An arginine on the surface of the probable nuclear hormone receptor HR3 lies within reach of both helices of a 69-residue minibinder, at the heart of a site rich in charged and polar side chains. What does such a site want from its partner? Every structure and outcome here is computed, and none is measured.

The HR3 target, possibly a single domain of the protein: MTQIEIIPCKVCGDKSSGVHYGVITCEGCKGFFRRSQSSVVNYQCPRNKQCVVDRVNRNRCQYCRLQKCLKLGMSRDGE

The starting binder: SREAMILIAQLRNNREQLRENRARLAAARAAGGAGSQEQQQVQEDDALDIETIEESIRDRERRLRALLQ

A model of the two together, with the target as the first chain:
Amino acid sequence: MTQIEIIPCKVCGDKSSGVHYGVITCEGCKGFFRRSQSSVVNYQCPRNKQCVVDRVNRNRCQYCRLQKCLKLGMSRDGE
Amino acid sequence: SREAMILIAQLRNNREQLRENRARLAAARAAGGAGSQEQQQVQEDDALDIETIEESIRDRERRLRALLQ
């Protein structure tokens, strides 16, 4: 077992698949961050910008998912 | 080989994640389809996450086959 498989995705807690964009993440959060950086996005939180970002709720709010990615240090320079 | 064993473990995790994500999307579609713009966006993001997992599986399967030939 590699260290990556022991440490869950820092963004959502799903099983990690590696270090992506400088942070240990799952495949879903890797792809989400890549999409958010490859085009102009204007994500809006439909609530209070404090949505839970975990394995089952991560797609309920694109804004909060992205903000958590950025807070953890994900960047294109970290790939 | 050690490399092949790592790929096998990674594929097991990928397939489990794929099943979970597919079940979540199917349940969301069955519950009402694209009723609101928010619900539609959630379903689209679920589908894109699934596509990412599928691509990773294909890549790892290809690499595993190359090691075991």

That arginine is target R58. Together with target R35 and R65, it forms salt bridges to D49 on the binder's second helix, while binder D45 and D46 hydrogen bond to target Q62 and N59, respectively. The binder's first helix runs past target D14 and K15. From here on, residues belong to the binder unless marked as the target's.

If the variant with D45T and T52I were made, would it lose grip on the target?

Prediction: Yes, its grip would loosen greatly. In the starting design, D45 rests against target N59 and hydrogen bonds to target Q62, and T52 lies against target E27 and G31. With both second-helix mutations, the binder cannot be placed reliably. Losing an acid near the target's arginines or adding greasy bulk at position 52 could be responsible, but the two cannot be separated.

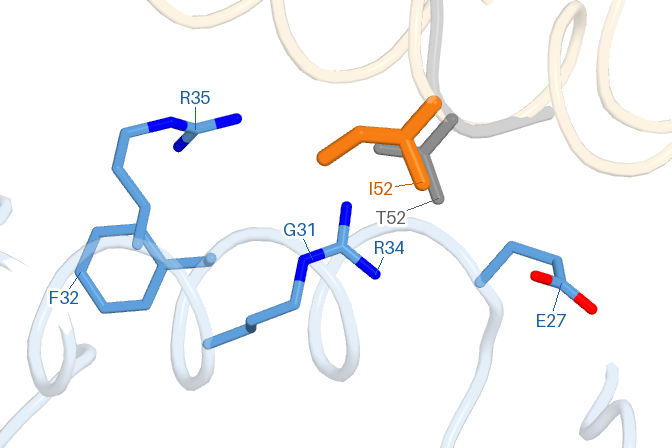
T52I near target E27, G31, F32, R34 and R35, with the old side chain in gray, the new one in orange and target residues in blue. In every panel, a dashed line is a polar contact in that particular model; the text counts only contacts that most of the models share.

Would you expect R60V to help this binder engage the target?

Prediction: No, engagement seems unaffected. R60, late in the second helix, forms a salt bridge with target E27, whereas the short, uncharged valine makes no lasting contact. Elsewhere, E16 gains packing against target K15. The bridge appears dispensable in this setting, and the starting design stays.

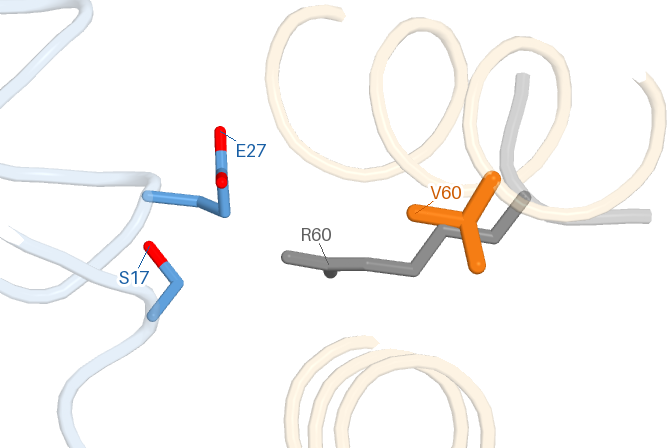
R60V with target S17 and E27.

How do N13Q and T52F alter the way the binder recognises the target?

Prediction: Recognition worsens sharply. On the first helix, Q13 keeps the asparagine's contact with target K15 and adds a hydrogen bond to the backbone of target S16. F52 reaches beyond target E27 and G31 to touch target K30 and R34 as well. More contact need not mean a better fit, and these contacts neither explain the loss nor assign it to one mutation.

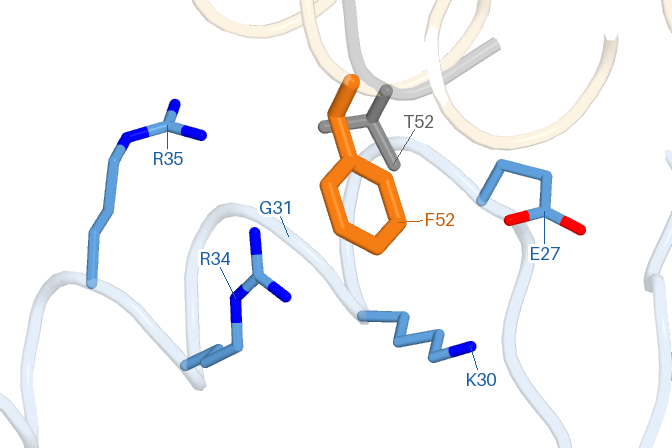
T52F among target E27, K30, G31, R34 and R35.

Would S56G tighten or loosen the grip on the target?

Prediction: Tighten it. S56, on the second helix, touches target E27 and hydrogen bonds to it, while glycine only grazes it. Giving up a hydrogen bond is no obvious route to a gain, and glycine usually destabilises a helix. Perhaps the extra room lets the helix settle more comfortably. S56G is carried forward.

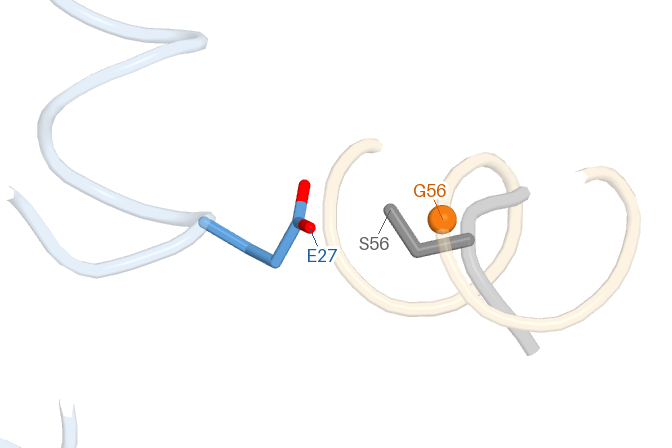
S56G beside target E27.

Do N21T and G56K make this binder a better binder?

Prediction: No, a far worse one. In the best design so far, N21 on the first helix hydrogen bonds to target R58, and G56 sits at the edge of target E27. The variant has no dependable placement on the target. A lysine might pair with that glutamate, but it might also crowd the interface or repel target K30, and the threonine could equally be at fault.

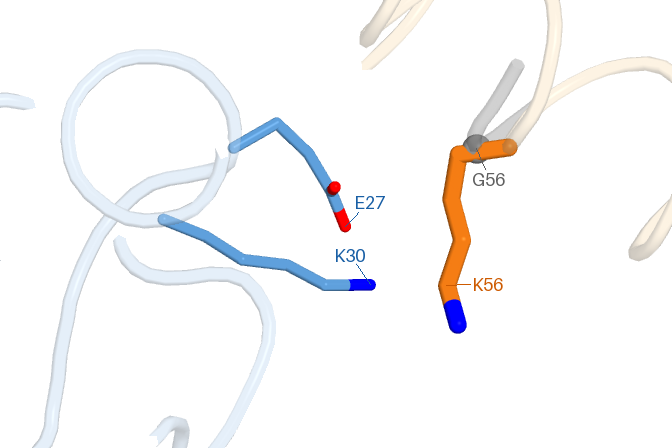
G56K near target E27 and K30.

If the variant with Q17N and T52S were made, would it lose grip on the target?

Prediction: No, its grip would tighten. On the first helix, Q17 touches target D14 and hydrogen bonds to the backbone of target K15. The shorter N17 hydrogen bonds to target D14 and lies against target K15. S52, lacking threonine's methyl group, keeps contact with target E27 but leaves target G31.

The changes spread. N21 gains a hydrogen bond to target D14 and I53 meets target E27, while N13 loses its packing with target K15, Q41 its packing with target Q62, and E20 its salt bridge with target R55. Smaller polar side chains may fit better here, though neither mutation can claim the credit alone. Both join S56G in the best design so far.

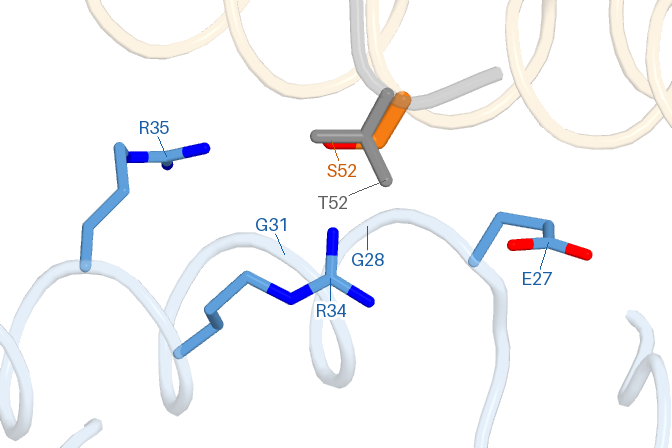
T52S with target E27, G28, G31, R34 and R35.

Would you expect E16D to help this binder engage the target?

Prediction: No, engagement looks much the same. E16 leans on target K15 from the first helix, and the shorter aspartate has no stable contact. That touch seems to contribute little, and E16 stays.

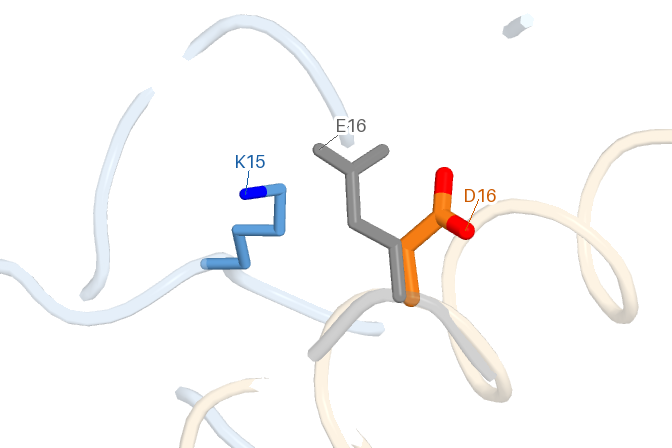
E16D beside target K15.

How does N21A alter the way the binder recognises the target?

Prediction: Recognition improves. N21 hydrogen bonds to target D14 and R58, whereas alanine holds on to nothing in the target. Earlier in the same helix, however, A9 now meets target E5, and Q10 rests against target S17 and hydrogen bonds to its backbone. S52 and I53 lose their packing with target E27. A plausible reading is that small, helix-friendly alanine lets the first helix seat better along its length. N21A is carried forward.

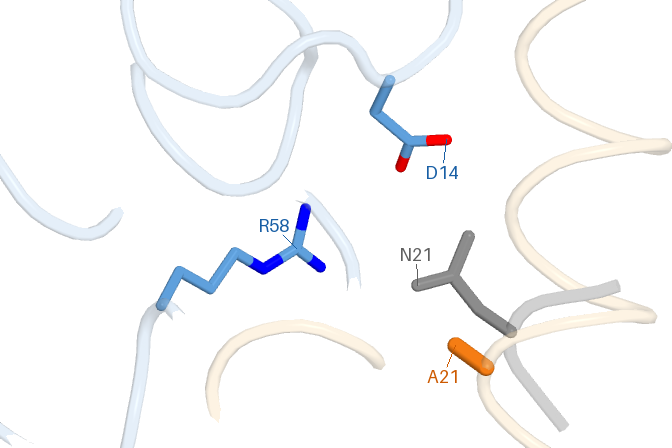
N21A with target D14 and R58.

Would N17Y tighten or loosen the grip on the target?

Prediction: Loosen it considerably. N17 now nestles against target D14 and K15, hydrogen bonding to the former and to the backbone of the latter. Tyrosine keeps the aspartate contacts but loses the lysine. A9 also parts from target E5, and Q10 from target S17, suggesting that the ring props the helix away from the surface.

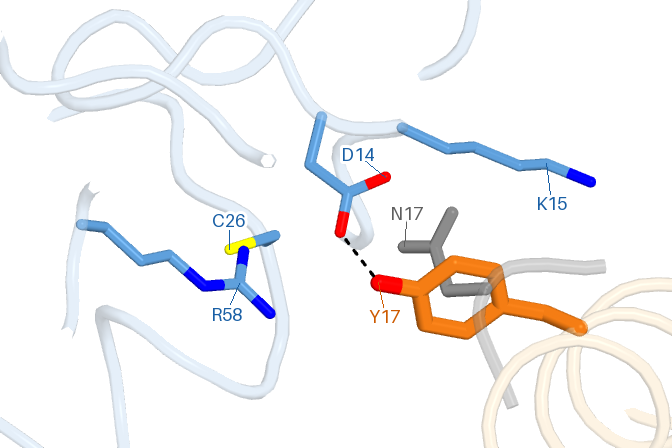
N17Y among target D14, K15, C26 and R58.

Does N13Q on its own make this binder a better binder?

Prediction: No, a much worse one. In the best design so far, N13 hydrogen bonds to the backbone of target E5 and S16 and touches target K15. Glutamine keeps only the touch. A9 leaves target E5, and Q10 loses its hydrogen bonds to target E5 and S17. The amide is the same but sits one methylene farther out, and backbone partners probably have little freedom to follow it.

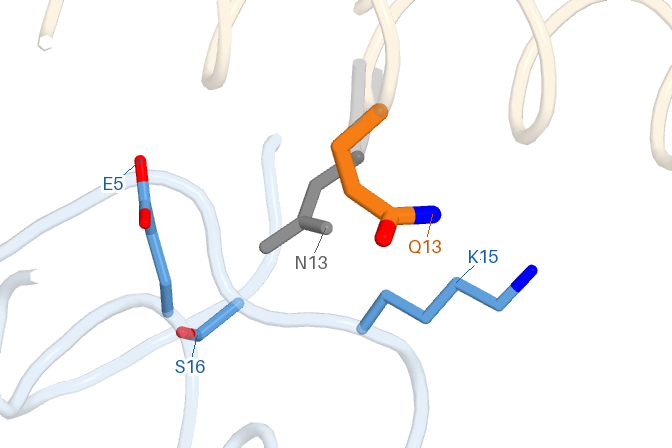
N13Q with target E5, K15 and S16.

If the N13E variant were made, would it lose grip on the target?

Prediction: Yes, its grip would loosen badly. Glutamate trades the asparagine's backbone hydrogen bonds and its contact with target K15 for packing against target I6. A9 and Q10 both lose target E5, although I53 regains target E27. Glutamate is longer, lacks the amide's hydrogen bond donor and brings negative charge near target E5, any of which could hurt.

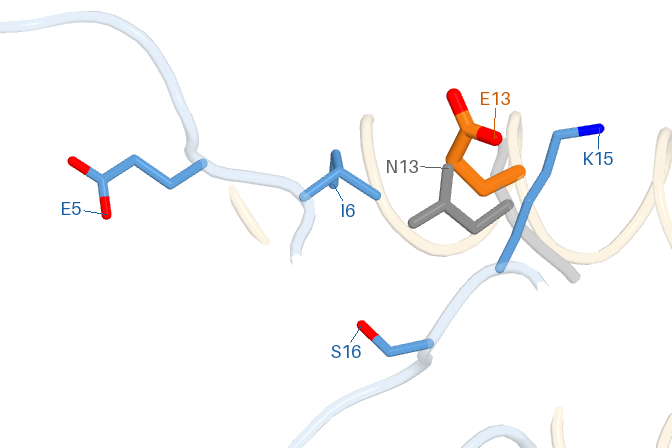
N13E with target E5, I6, K15 and S16.

Would you expect N17W to help this binder engage the target?

Prediction: No, it should hinder engagement severely. Tryptophan still hydrogen bonds to target D14 and touches target K15, but the bond to that lysine's backbone is gone. As with tyrosine, A9 loses target E5 and Q10 loses target S17. Both rings point to a position with too little room for an aromatic side chain.

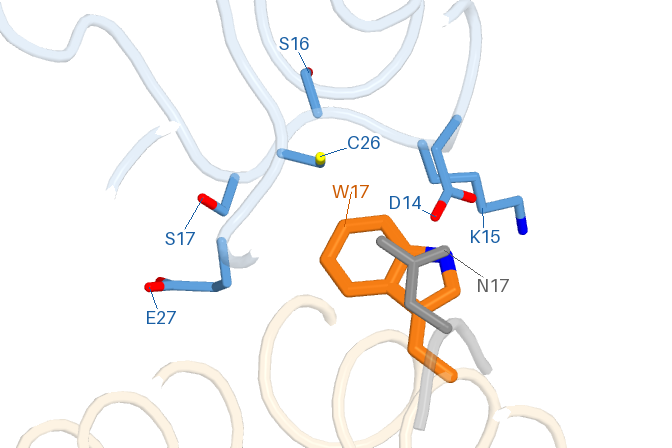
N17W among target D14, K15, S16, S17, C26 and E27.

How does L48I alter the way the binder recognises the target?

Prediction: Recognition is essentially unchanged. Leucine and isoleucine both lie against target R35 from the second helix, although D49 loses its contact with target G28 in the variant. Either nonpolar shape seems able to rest along the arginine's side chain. L48 stays.

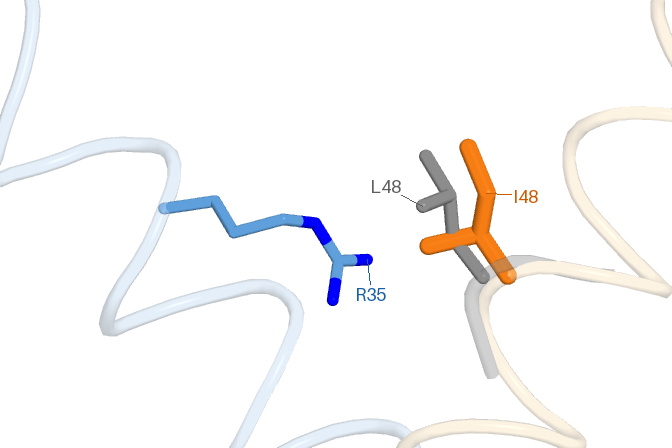
L48I beside target R35.

Would N13D tighten or loosen the grip on the target?

Prediction: Loosen it, by a wide margin. Aspartate keeps the packing with target K15 and even adds a salt bridge to it, but the hydrogen bonds to the backbone of target E5 and S16 disappear. A9 again loses target E5, and Q10 target S17. Aspartate has asparagine's length without its donor, and glutamine has the donor at a different length, so this position appears to need both features together.

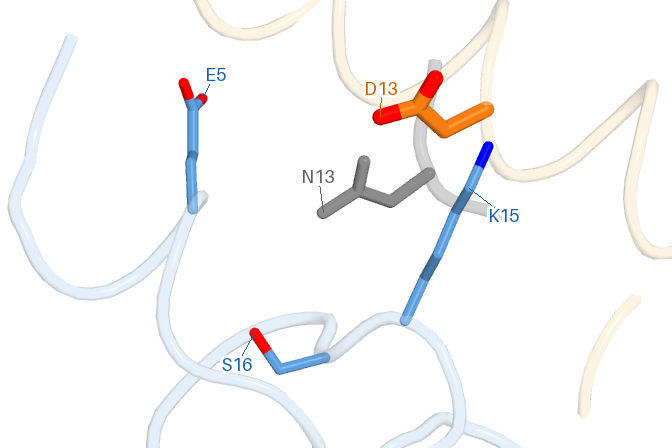
N13D with target E5, K15 and S16.

Does E16D make this a better binder now that N21A is in place?

Prediction: No, it is hardly different. In this setting, both glutamate and aspartate touch target K15 and form a salt bridge with it. The flexible lysine can presumably accommodate either length, and E16 is retained.

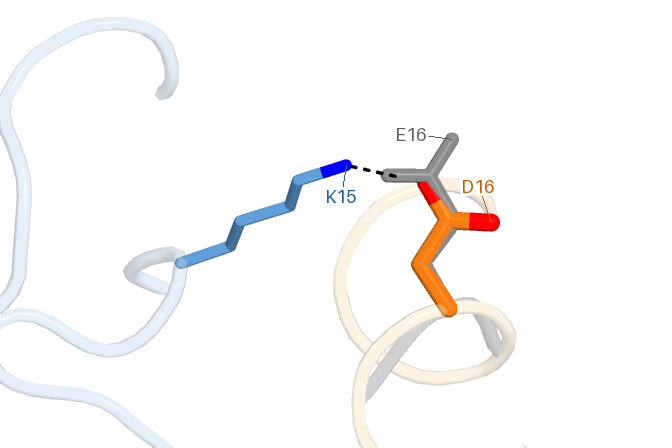
E16D and target K15.

If the A9R variant were made, would it lose grip on the target?

Prediction: No, its grip stays about the same. A9 touches target E5. Arginine keeps that contact, adds a salt bridge to it and reaches target Q3. The cost of desolvating and ordering a long charged side chain may cancel the benefit, and the mutation is not kept.

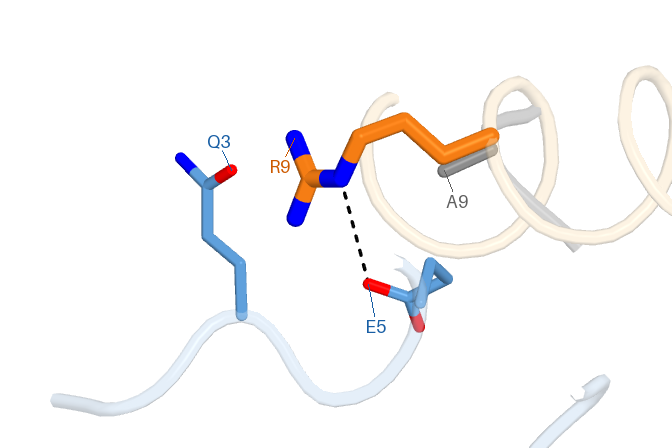
A9R with target Q3 and E5.

Would you expect R2Y to help this binder engage the target?

Prediction: No, engagement appears unaffected. At the start of the first helix, arginine and tyrosine each rest against target M1. This meeting of chain ends seems indifferent to the swap of a charge for a ring, and R2 stays.

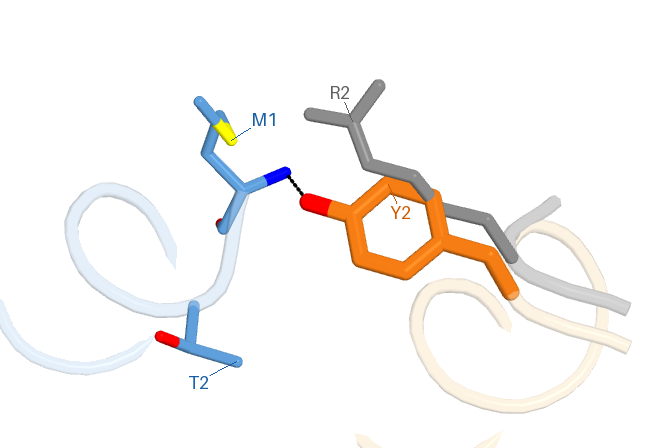
R2Y with target M1 and T2.

How do R24D and R60N alter the way the binder recognises the target?

Prediction: Recognition worsens greatly. R24, on the first helix, touches target V56 while sitting near the like charge of target R55. R60 bridges to target E27 and now also hydrogen bonds to the backbone of target S17. Neither replacement keeps a lasting contact, so the aspartate never secures the nearby arginine. The binder shifts, and Q10 loses target E5 and its backbone bond to target S17. R60V is tolerated in the starting design, but R60 lacks the backbone bond there, so the blame cannot be pinned on R24D.

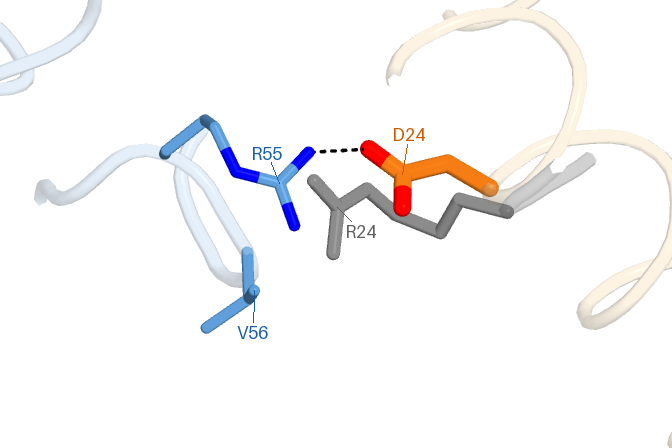
R24D near target R55 and V56.

Would N13Q together with D49L tighten or loosen the grip on the target?

Prediction: Loosen it drastically. No trustworthy bound arrangement emerges. D49 normally touches target G28, hydrogen bonds to target N59 and pairs with target R35, R58 and R65, and leucine can supply neither the charge nor the hydrogen bond. That is probably costly, but N13Q, which removes the backbone bonds at position 13, is already very damaging alone, so the share due to D49L is unknown.

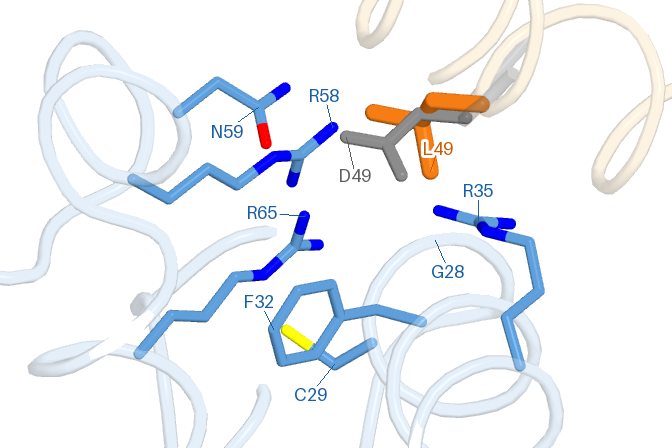
D49L, with the variant laid onto the earlier design's pose, among target G28, C29, F32, R35, R58, N59 and R65.

The best design overall carries Q17N, N21A, T52S and S56G. It is predicted to be far better than the starting binder, with a confidently modelled interface.

Its sequence: SREAMILIAQLRNNRENLREARARLAAARAAGGAGSQEQQQVQEDDALDIESIEEGIRDRERRLRALLQ

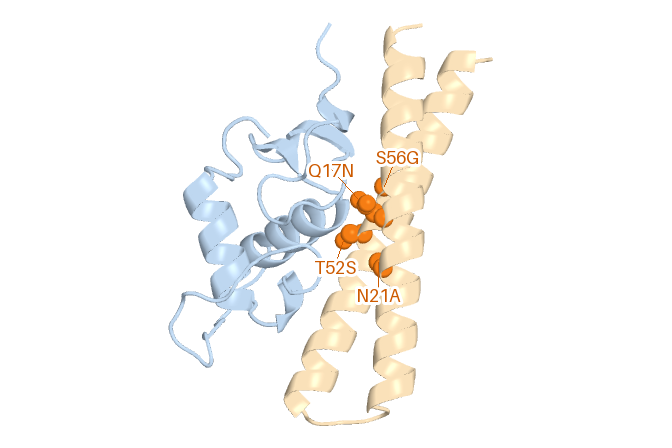
The whole final complex, with the target in pale blue, the binder in pale orange and the side chains that differ from the start as orange spheres.

So what does HR3 want from a binder? On the first helix, the predictions favor short amides that reach the target's backbone: N13 for target E5 and S16, and N17 for target K15 and neighbouring target D14. They favor alanine over asparagine at position 21, with A9 and Q10 extending the interface to target E5 and S17.

On the second helix, the modelled interface centres on acidic D49 amid the target's arginines, supported by D45 and D46 at target Q62 and N59, although none of these is tested alone. Glycine is favored at position 56. Serine at position 52, which ends up hydrogen bonding to target R35, is favored in company with Q17N. Positions 2, 9, 16 and 48 tolerate the substitutions tried, without gain.

The predictions argue against aromatic rings at position 17, a longer or acidic side chain at position 13, and replacing R24 and R60 together. Less certainly, they discourage bulk at positions 52 and 56. Above all, they favor compact side chains that preserve the hydrogen bonds to the target's backbone over replacements that merely add a salt bridge or more surface.